An arginine on a loop of the target, a GNAT family N-acetyltransferase, lay where both chains of an antibody Fv met it. Nearby were an acidic helix and a loop bearing proline and threonine. All structures and binding effects described here were predicted by computer, not measured at the bench.

Target: MAALSFSPLRFSPQEIAEVVDLYTSNPEYCRAAGEYDPEDIRADRVEADLREESGTEGCEVLLARDARRQLVGLLCLLDRHPTDGQPWIGLLMVHGNSHRKGIGRLLANLVEERFRSEGRDGIRLAVLENNPAALAFWSSLGWQEIDRRADRQHGRPCIVMHKQLT

Starting design: VH: EVQLVQSGAEVKKPGSSVKVSCKASGGSFRNVEFSWVRQAPGQGLEWMGAIVPETGVPNYAQKFQGRVTITADESTSTAYMELSSLRSEDTAVYYCARQPVDFSVLEYWGQGTLVTVSS VL: NFMLTQPHSVSESPGKTVTISCTRSSGRIGRGNVQWYQQRPGSAPTTVIYEDNKRPSGVPDRFSGSIDSSSNSASLTISGLKTEDEADYYCQSYKGRRGILIFGGGTKLTVL

Predicted complex (target, then binder):
Amino acid sequence: MAALSFSPLRFSPQEIAEVVDLYTSNPEYCRAAGEYDPEDIRADRVEADLREESGTEGCEVLLARDARRQLVGLLCLLDRHPTDGQPWIGLLMVHGNSHRKGIGRLLANLVEERFRSEGRDGIRLAVLENNPAALAFWSSLGWQEIDRRADRQHGRPCIVMHKQLT
Amino acid sequence: EVQLVQSGAEVKKPGSSVKVSCKASGGSFRNVEFSWVRQAPGQGLEWMGAIVPETGVPNYAQKFQGRVTITADESTSTAYMELSSLRSEDTAVYYCARQPVDFSVLEYWGQGTLVTVSS
Amino acid sequence: NFMLTQPHSVSESPGKTVTISCTRSSGRIGRGNVQWYQQRPGSAPTTVIYEDNKRPSGVPDRFSGSIDSSSNSASLTISGLKTEDEADYYCQSYKGRRGILIFGGGTKLTVL
């Protein structure tokens, strides 16, 4: 069906423009997260933030592309979260033009399979409490709420979700 | 009320190790993290690392990686910091501090433990 | 890792207002909440500001925190300065998802 490929973000001007377009195509996420103005996504801020993520030990920033090489997703992954030692999905964002086509589910499954193949027994993420659509999405994939916390960057109320991989 | 009580002052020789304890009382132990912060005489605060007692997962500052070991015993509500290969520059007050997991504020601090390294 | 730079010392008269800056060397200030601690001689630090601009219970409203993205800095402002405010003040933030805590170098506040 969909042949998706992952590659590290290399921060070329072309890649940054595609990522800015991806953020711009997700205005409801941007409003819920509060990190960027959905009507004025600034390339310099997006690049600076992703460079910080990519430069952090154990973090990966990945581009997901379809068979036509179009950017369909952006992922930020952490191999060992400092609180629990588990792998975490820091971000999984699907391009707005690819919504409602099963791409989000496919990307989530690919990430789960990758960590399962690496011998990890679980995987985690946080969903903003003000984003019930994201909660419903991850719940539909078999992820379960295990805790509620404030995030470290902005103090935003979050729901911590876990999926067993074994 | 949450209280953090640390072990007493220690005098150590260069090349040896020190292990400081931090016993917590009061409050919940769910979703908490303990940090170790040191302060050399006349100097600022320096984060050394942290541990989540519930999971036993430590996180270390790069400067101390390889010399510091941070552990916790959930059953006794006690966190530990061991610093090896001591040098005179390690003379400092060592604080433990408690924070909510994934939160950035160090809400409660122990009284501090003076470790003096001298020959 | 980034650095947080504070002035070494500041001074001001009782009743006046002082602002202590905390400038982040790389990455965006506030990406990692900024905390402010007060430390009196011989004592452990105590929190006066958390999550950039929030006060813990018991901290007077003359203490305030702010973020200035244009200068990439955080500020602690103390109005109606009192002699008991004389202390060392530290800012603190996080680096990335690894939860690395970074302290500023500290500022000695003298109330004259």
């Amino acid at each position: 069906m969909a042949a998706l490929s992952f590659s590290p973000l290399r921060f070329s001007p072309q890649e940054i423009a595609e990522v800015v377009d991806l953020y711009t195509s997700n205005p409801e996420y941007c409003r819920a997260a509060g990190e960027y103005d959905p009507e004025d996504i600034r390339a310099d801020r997006v690049e600076a933030d992703l460079r910080e993520e990519s430069g952090t030990e154990g973090c990966e920033v990945l581009l997901a592309r379809d068979a036509r090489r179009q950017l369909v997703g952006l992922l930020c992954l952490l191999d060992r979260h400092p609180t629990d030692g588990q792998p975490w999905i820091g971000l999984l964002m699907v391009h707005g033009n690819s919504h409602r086509k099963g791409i989000g589910r496919l990307l989530a499954n690919l990430v789960e399979e990758r960590f399962r193949s690496e011998g990890r027994d679980g995987i985690r993420l946080a969903v903003l409490e003000n984003n019930p659509a994201a909660l419903a999405f991850w719940s539909s994939l078999g992820w379960q709420e295990i805790d509620r916390r404030a995030d470290r960057q902005h103090g935003r109320p979050c729901i911590v979700m876990h999926k067993q991989l074994t | 009320e949450v209280q953090l009580v640390q072990s007493g002052a220690e005098v150590k020789k260069p090349g040896s190790s020190v292990k400081v304890s931090c016993k917590a009382s009061g409050g919940s132990f769910r979703n908490v993290e303990f940090s170790w912060v040191r302060q050399a005489p006349g100097q600022g605060l320096e984060w050394m690392g942290a541990i989540v007692p519930e999971t036993g997962v430590p996180n270390y500052a790069q400067k101390f990686q390889g010399r510091v070991t941070i552990t916790a015993d959930e059953s006794t509500s006690t966190a530990y910091m061991e610093l090896s290969s001591l040098r005179s520059e390690d003379t400092a007050v060592y604080y433990c501090a408690r924070q909510p997991v994934d939160f950035s504020v160090l809400e409660y601090w122990g009284q501090g433990t003076l470790v003096t390294v001298s020959s | 890792n980034f650095m947080l730079t504070q002035p070494h010392s500041v001074s001001e008269s009782p009743g006046k207002t002082v602002t202590i800056s905390c400038t982040r060397s790389s990455g965006r200030i506030g990406r990692g909440n900024v905390q402010w601690y007060q430390q009196r001689p011989g004592s452990a630090p105590t929190t006066v500001i958390y999550e950039d601009n929030k006060r813990p219970s018991g901290v007077p409203d003359r203490f305030s925190g702010s973020i200035d993205s244009s200068s990439n800095s955080a500020s602690l402002t103390i109005s109606g300065l009192k002699t008991e405010d004389e202390a060392d003040y530290y800012c603190q933030s996080y680096k990335g998802r690894r939860g690395i805590l970074i302290f500023g170098g500290g500022t000695k506040l003298t109330v004259l």

Numbering is sequential along each chain; binder residues are marked VH or VL, and unmarked residues are the target's. That arginine, Arg152, began in a salt bridge with VH Glu33. CDR-H2 lay against Pro82 through Gly85, and VL arginines paired with the helix's Asp49, Glu52 and Glu53.

## Round 1: VH 99

VH Gln99Glu sharply reduced predicted binding and was dropped. The CDR-H3 glutamine had only grazed Arg152. A glutamate might have paired with that arginine, but the variant could not be placed reliably, leaving the loss unexplained.

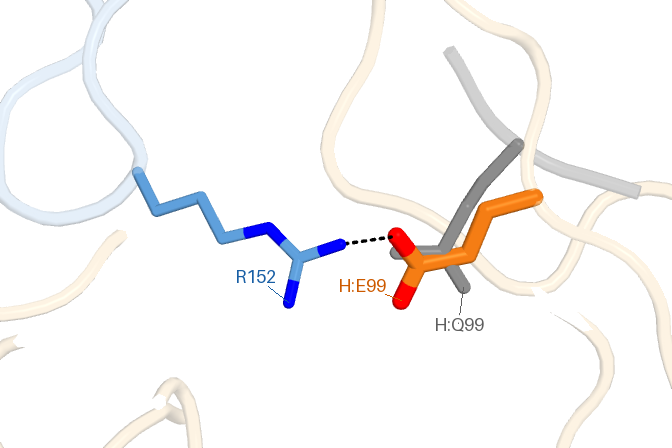
VH Gln99Glu beside Arg152, with the old side chain gray, the new one orange and the target blue. Dashes in these pictures mark polar contacts in a single prediction; only those that persist from model to model count as bonds in the text.

## Round 2: VH 102

With VH Asp102Leu, predicted binding was reduced, so the aspartate stayed. From CDR-H3 it had packed against Arg149 and formed a salt bridge with it. The variant's pose was uncertain, but a purely hydrophobic side chain may have suited this charged spot poorly.

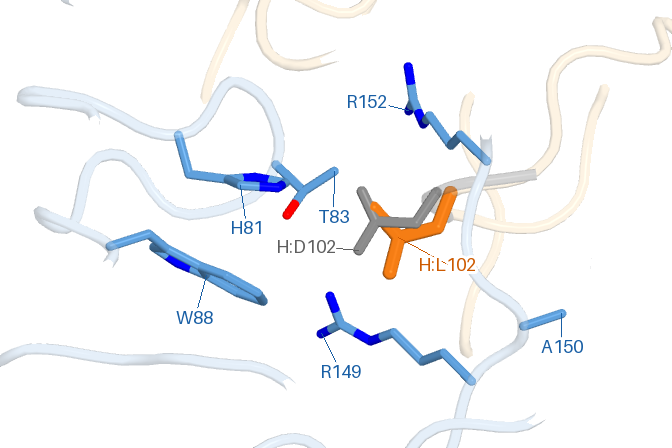
VH Asp102Leu among His81, Thr83, Arg149 and Arg152.

## Round 3: VL 32

VL Gly32Asp greatly reduced predicted binding and was discarded. The CDR-L1 glycine had just reached Gln153, and no dependable pose emerged for the variant. One possible cause was the negative charge added near the acidic helix.

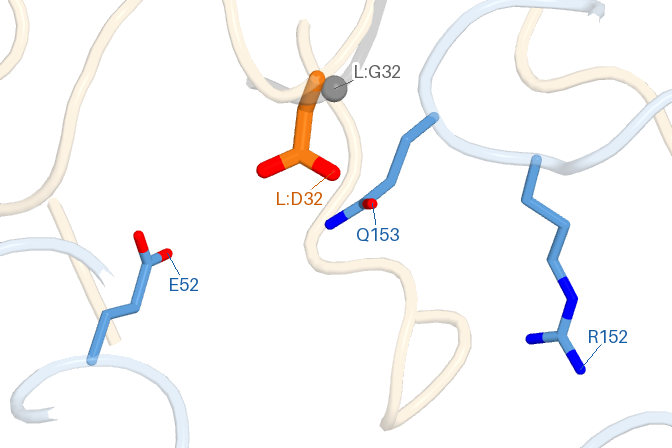
VL Gly32Asp with Glu52, Arg152 and Gln153.

## Round 4: VL 33

After VL Asn33Thr, predicted binding was much reduced, and the start remained the running best. This CDR-L1 asparagine had rested against His154 and shared a backbone-to-backbone hydrogen bond with Gln153. Threonine branches close to the backbone and might have disturbed that arrangement, though its placement was unresolved.

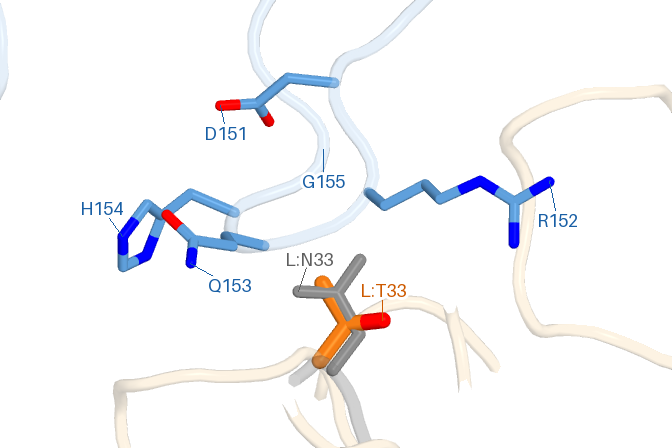
VL Asn33Thr beside the target's Asp151 through Gly155.

## Round 5: VL 95

VL Lys95Asn left predicted binding essentially unchanged and was not kept. The CDR-L3 lysine had skimmed Glu52, Gly55 and Thr56, whereas asparagine hydrogen-bonded to Thr56. Further hydrogen bonds appeared at VH Asp102 and VL Tyr94, without net benefit.

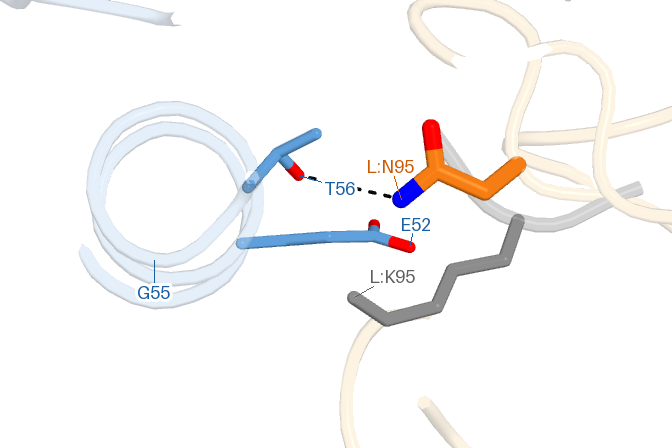
VL Lys95Asn near Glu52, Gly55 and Thr56.

## Round 6: VH 103, VL 31 and 32

Together, VH Phe103Trp + VL Arg31Lys + VL Gly32Val strongly reduced predicted binding, and none was retained. VH Phe103 had packed against Ala150, while VL Arg31 had formed salt bridges with Asp49 and Glu53 and hydrogen-bonded to the Asp49 backbone. Lysine kept the charge with less hydrogen-bonding capacity, and the other edits added bulk. The pose was unreliable, and no single edit could be blamed.

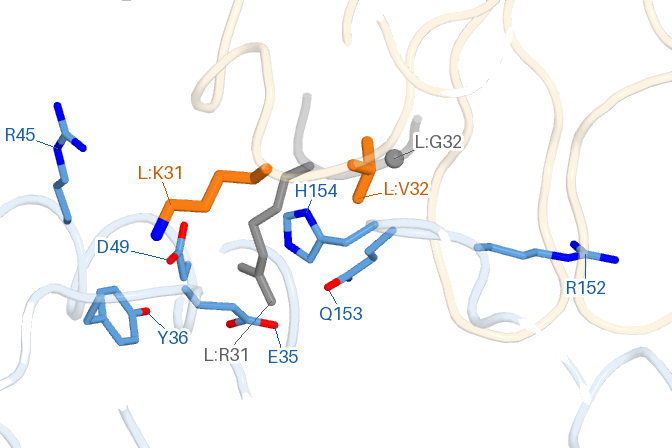
VL Arg31Lys + VL Gly32Val, laid onto the earlier pose near Glu35, Asp49 and Gln153.

## Round 7: VH 104 and VL 28

VH Ser104Arg + VL Arg28His reduced predicted binding severely and was set aside. VH Ser104 had brushed Arg152; VL Arg28 had paired with Asp49 while lying against the like-charged Arg45. No convincing pose was found. Repulsion from Arg152 or loss of the salt bridge could have contributed, but the edits were not separated.

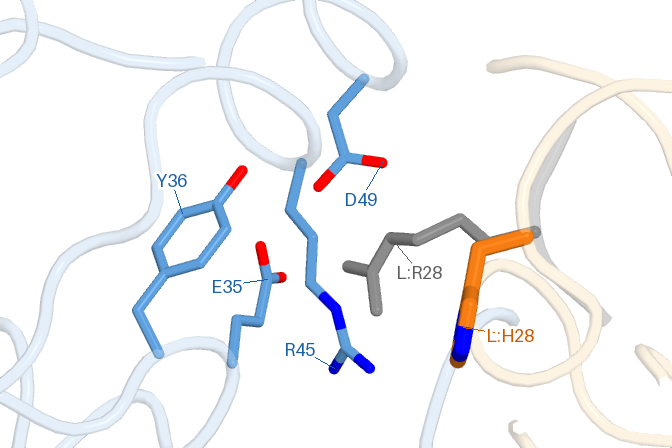
VL Arg28His, overlaid on the earlier pose beside Glu35, Tyr36, Arg45 and Asp49.

## Round 8: VL 98

VL Arg98Ser greatly improved predicted binding and became the running best. The CDR-L3 arginine had packed against Thr56, paired with Asp79 and hydrogen-bonded to the Arg80 backbone; serine merely skirted Thr56 and Pro82. Elsewhere, VH Val57 gained packing with Thr83, VH Asp102 met Arg152, and VL Arg97 hydrogen-bonded to the Gly90 backbone. A small residue may have let the wider interface settle.

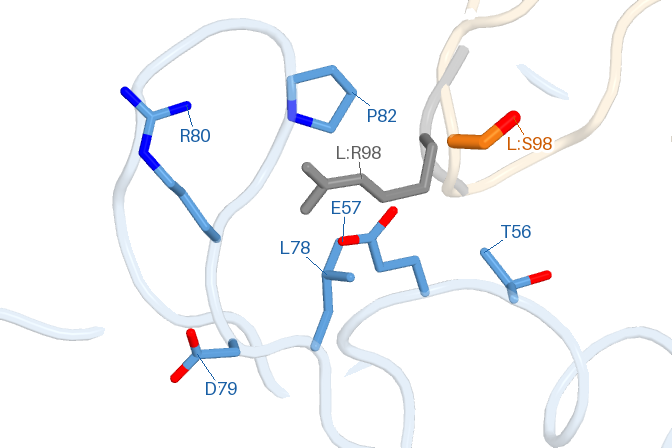
VL Arg98Ser with Thr56, Asp79, Arg80 and Pro82.

## Round 9: VL 97

With VL Arg97Asn, predicted binding was reduced, and the edit was rejected. Arginine had lain along Glu53, Cys59, Leu78 and Gly90, forming a salt bridge with Glu53. Asparagine still touched Cys59 and Leu78 but lost Gly90 and offered Glu53 only a hydrogen bond, suggesting that reach or charge mattered.

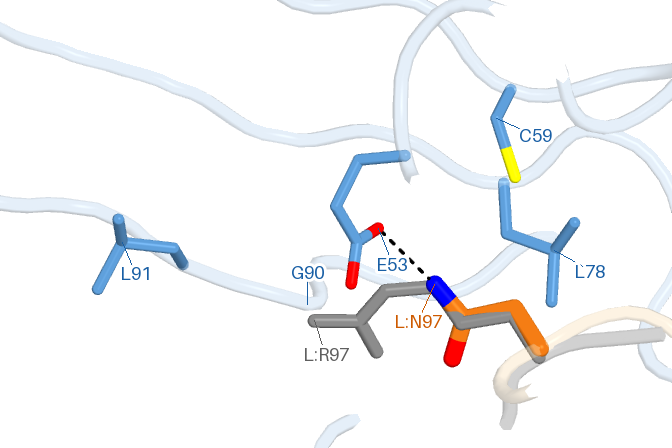
VL Arg97Asn among Glu53, Cys59, Leu78 and Gly90.

## Round 10: VH 104

VH Ser104Asn left predicted binding about unchanged, so the running best stood. Unlike serine, asparagine packed against Arg152 and hydrogen-bonded to its side chain and backbone. However, VH Phe103 lost its packing with Ala150, perhaps offsetting the gain.

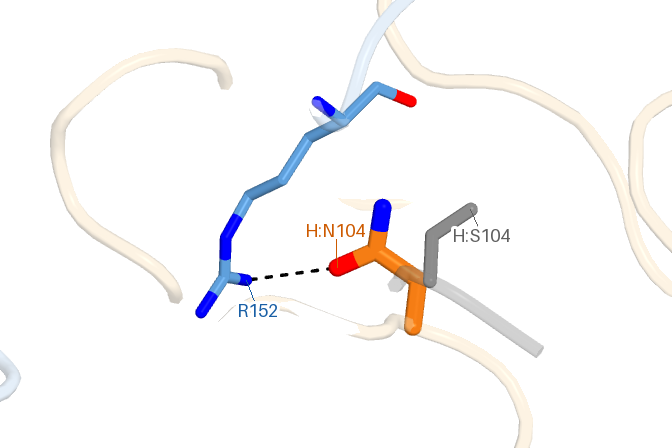
VH Ser104Asn next to Arg152.

## Round 11: VH 102 and VL 98

Under VH Asp102Thr + VL Ser98Ala, predicted binding was effectively unchanged, and neither edit was kept. Threonine gave up the Arg149 salt bridge but packed against Arg149 and Ala150, while the VH Val101 backbone gained a hydrogen bond to Arg152. Alanine made the same faint contacts as serine. The salt bridge seemed dispensable in this setting.

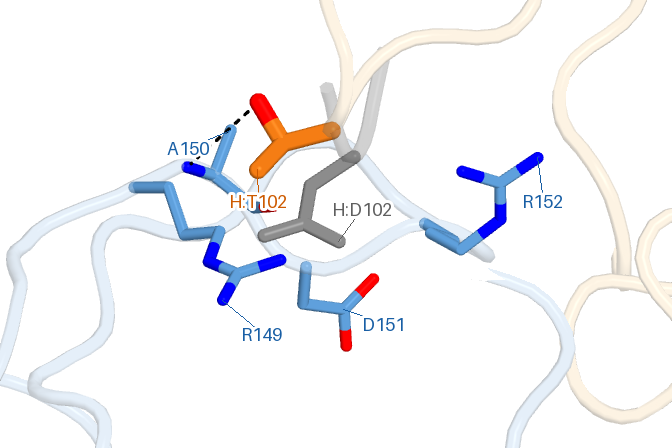
VH Asp102Thr alongside Arg149 through Arg152.

## Round 12: VH 103

VH Phe103Ser improved predicted binding and was carried forward. The ring's packing with Ala150 gave way to a glancing contact with Arg152, and VH Asp102 stopped packing against that arginine. These contacts did not explain the gain.

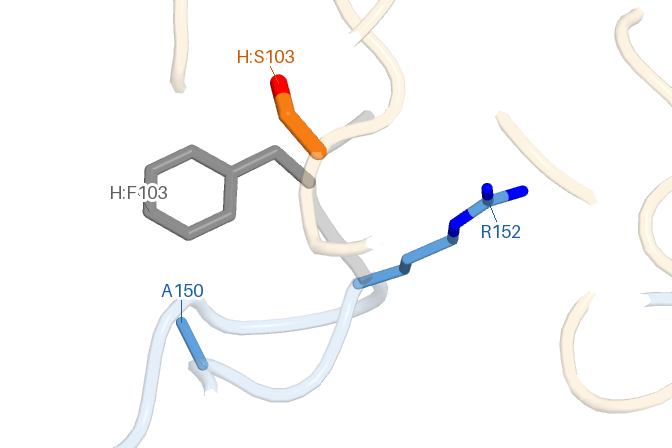
VH Phe103Ser near Ala150 and Arg152.

## Round 13: VL 32 and 97

With VL Gly32Asn + VL Arg97Trp, predicted binding improved, giving a new running best. Asparagine lightly touched Glu52 and Gln153. Tryptophan surrendered the Glu53 salt bridge, Gly90 hydrogen bond and Cys59 contact, but spread across Glu53, Leu78, His81, Trp88 and Gly90. Its broad ring plausibly suited this partly hydrophobic patch, although neither edit was tested alone.

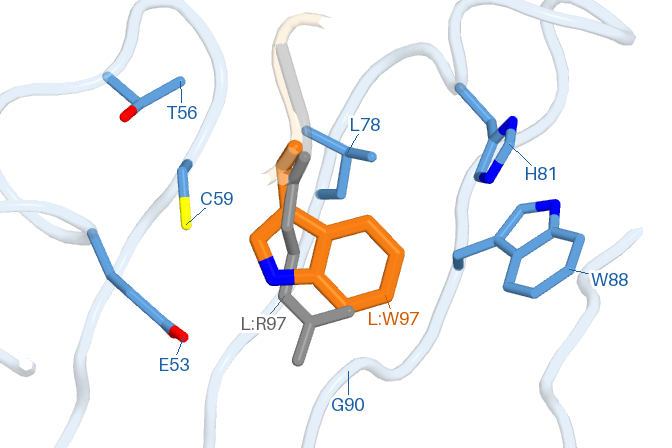
VL Arg97Trp among Glu53, Leu78, His81, Trp88 and Gly90.

## Round 14: VL 94

VL Tyr94Ala left predicted binding roughly unchanged and was not adopted here. The CDR-L3 tyrosine had packed against Arg152 and Gln153 and hydrogen-bonded to their backbones; alanine made no lasting contact. VL Arg31 and VL Asn33 also lost hydrogen bonds, but new contacts from VH Asp102 to Arg152 and VL Asn32 to Gln153 may have compensated.

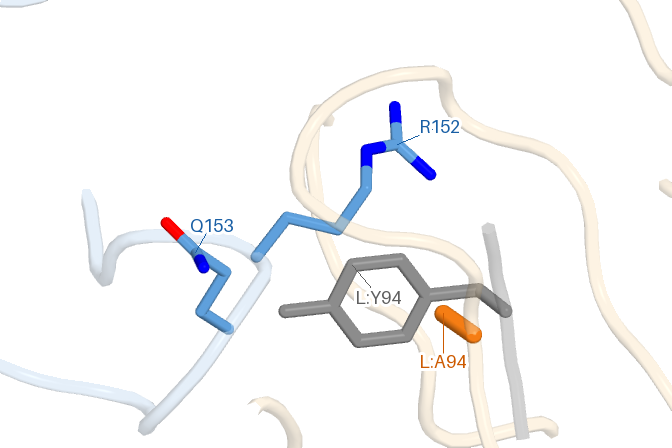
VL Tyr94Ala beside Arg152 and Gln153.

## Round 15: VH 58 and 104, VL 94

VH Pro58Ala + VH Ser104Asn + VL Tyr94Ala improved predicted binding, and all three entered the running best. In CDR-H2, proline had only brushed Arg80 and Pro82, whereas alanine's backbone hydrogen-bonded to Arg80, and neighbouring VH Asn59 gained a bond to the Pro82 backbone. VH Asn104 engaged Arg152 as the tyrosine's contacts disappeared. The latter two edits had each been neutral in earlier backgrounds, so the gain could have come from VH Ala58 or from the combination.

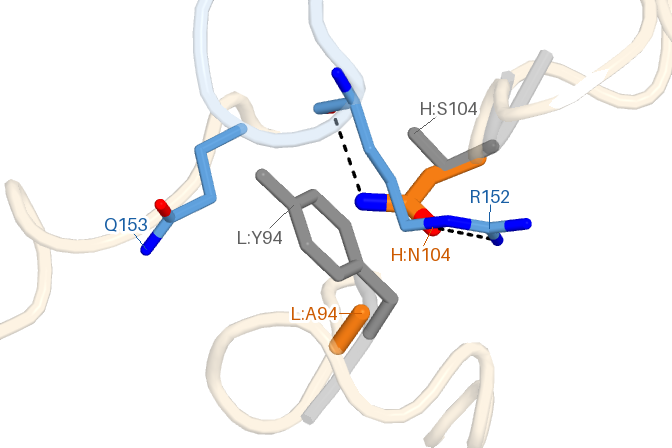
VL Tyr94Ala + VH Ser104Asn with Arg152 and Gln153.

## Round 16: VL 95

After VL Lys95Arg, predicted binding was practically unchanged, and lysine stayed. Both residues packed against Glu52, while a hydrogen bond moved from the Gly55 backbone to that of Glu52. Asparagine had also been tolerated, suggesting a permissive position.

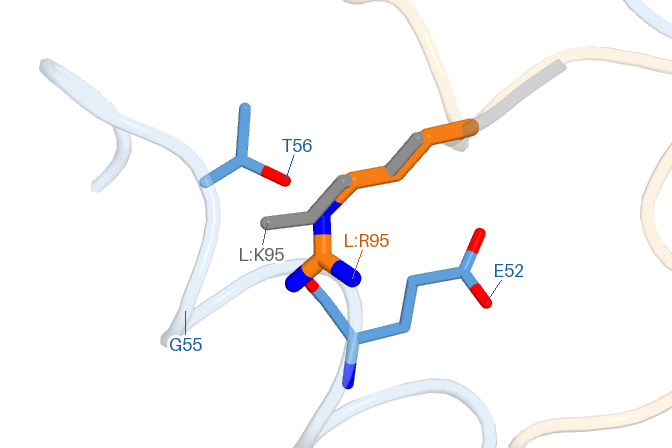
VL Lys95Arg near Glu52, Gly55 and Thr56.

## What the target favored

The best design came from round 15, with predicted binding greatly improved over the start and a confidently modelled interface. It carried VH Pro58Ala + Phe103Ser + Ser104Asn and VL Gly32Asn + Tyr94Ala + Arg97Trp + Arg98Ser.

Final design: VH: EVQLVQSGAEVKKPGSSVKVSCKASGGSFRNVEFSWVRQAPGQGLEWMGAIVPETGVANYAQKFQGRVTITADESTSTAYMELSSLRSEDTAVYYCARQPVDSNVLEYWGQGTLVTVSS VL: NFMLTQPHSVSESPGKTVTISCTRSSGRIGRNNVQWYQQRPGSAPTTVIYEDNKRPSGVPDRFSGSIDSSSNSASLTISGLKTEDEADYYCQSAKGWSGILIFGGGTKLTVL

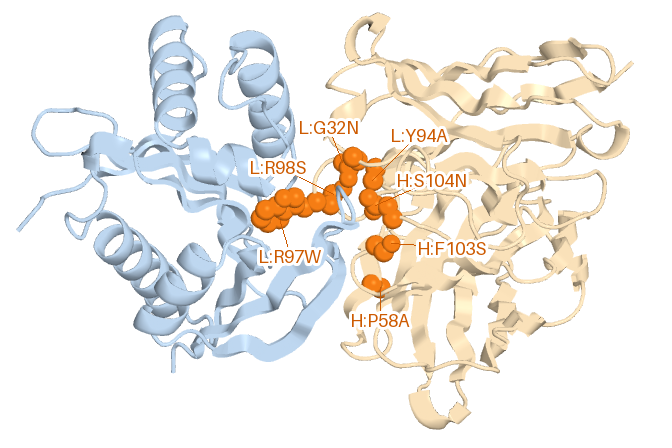
The whole final complex, target pale blue and binder pale orange, with side chains that differ from the start as orange spheres.

The predictions favored a binder that surrounded Arg152 with acidic and polar groups: VH Glu33, VH Asn104 and VH Asp102, which also paired with Arg149. VL Arg24, VL Arg28 and VL Arg31 supplied positive charge to the acidic helix, and VL Asn33 held the Gln153 backbone. CDR-H2 met the Arg80 to Asp84 loop through hydrogen bonds and the compact VH Val52 and VH Val57. A large side chain at VL 97 reached Leu78 and Gly90, while small ones were preferred at VL 98 and VH 103.

The predictions argued against acids at VH 99 and VL 32, leucine at VH 102, threonine at VL 33 and asparagine at VL 97. They also disfavored arginine at VL 98, however attractive its own contacts looked.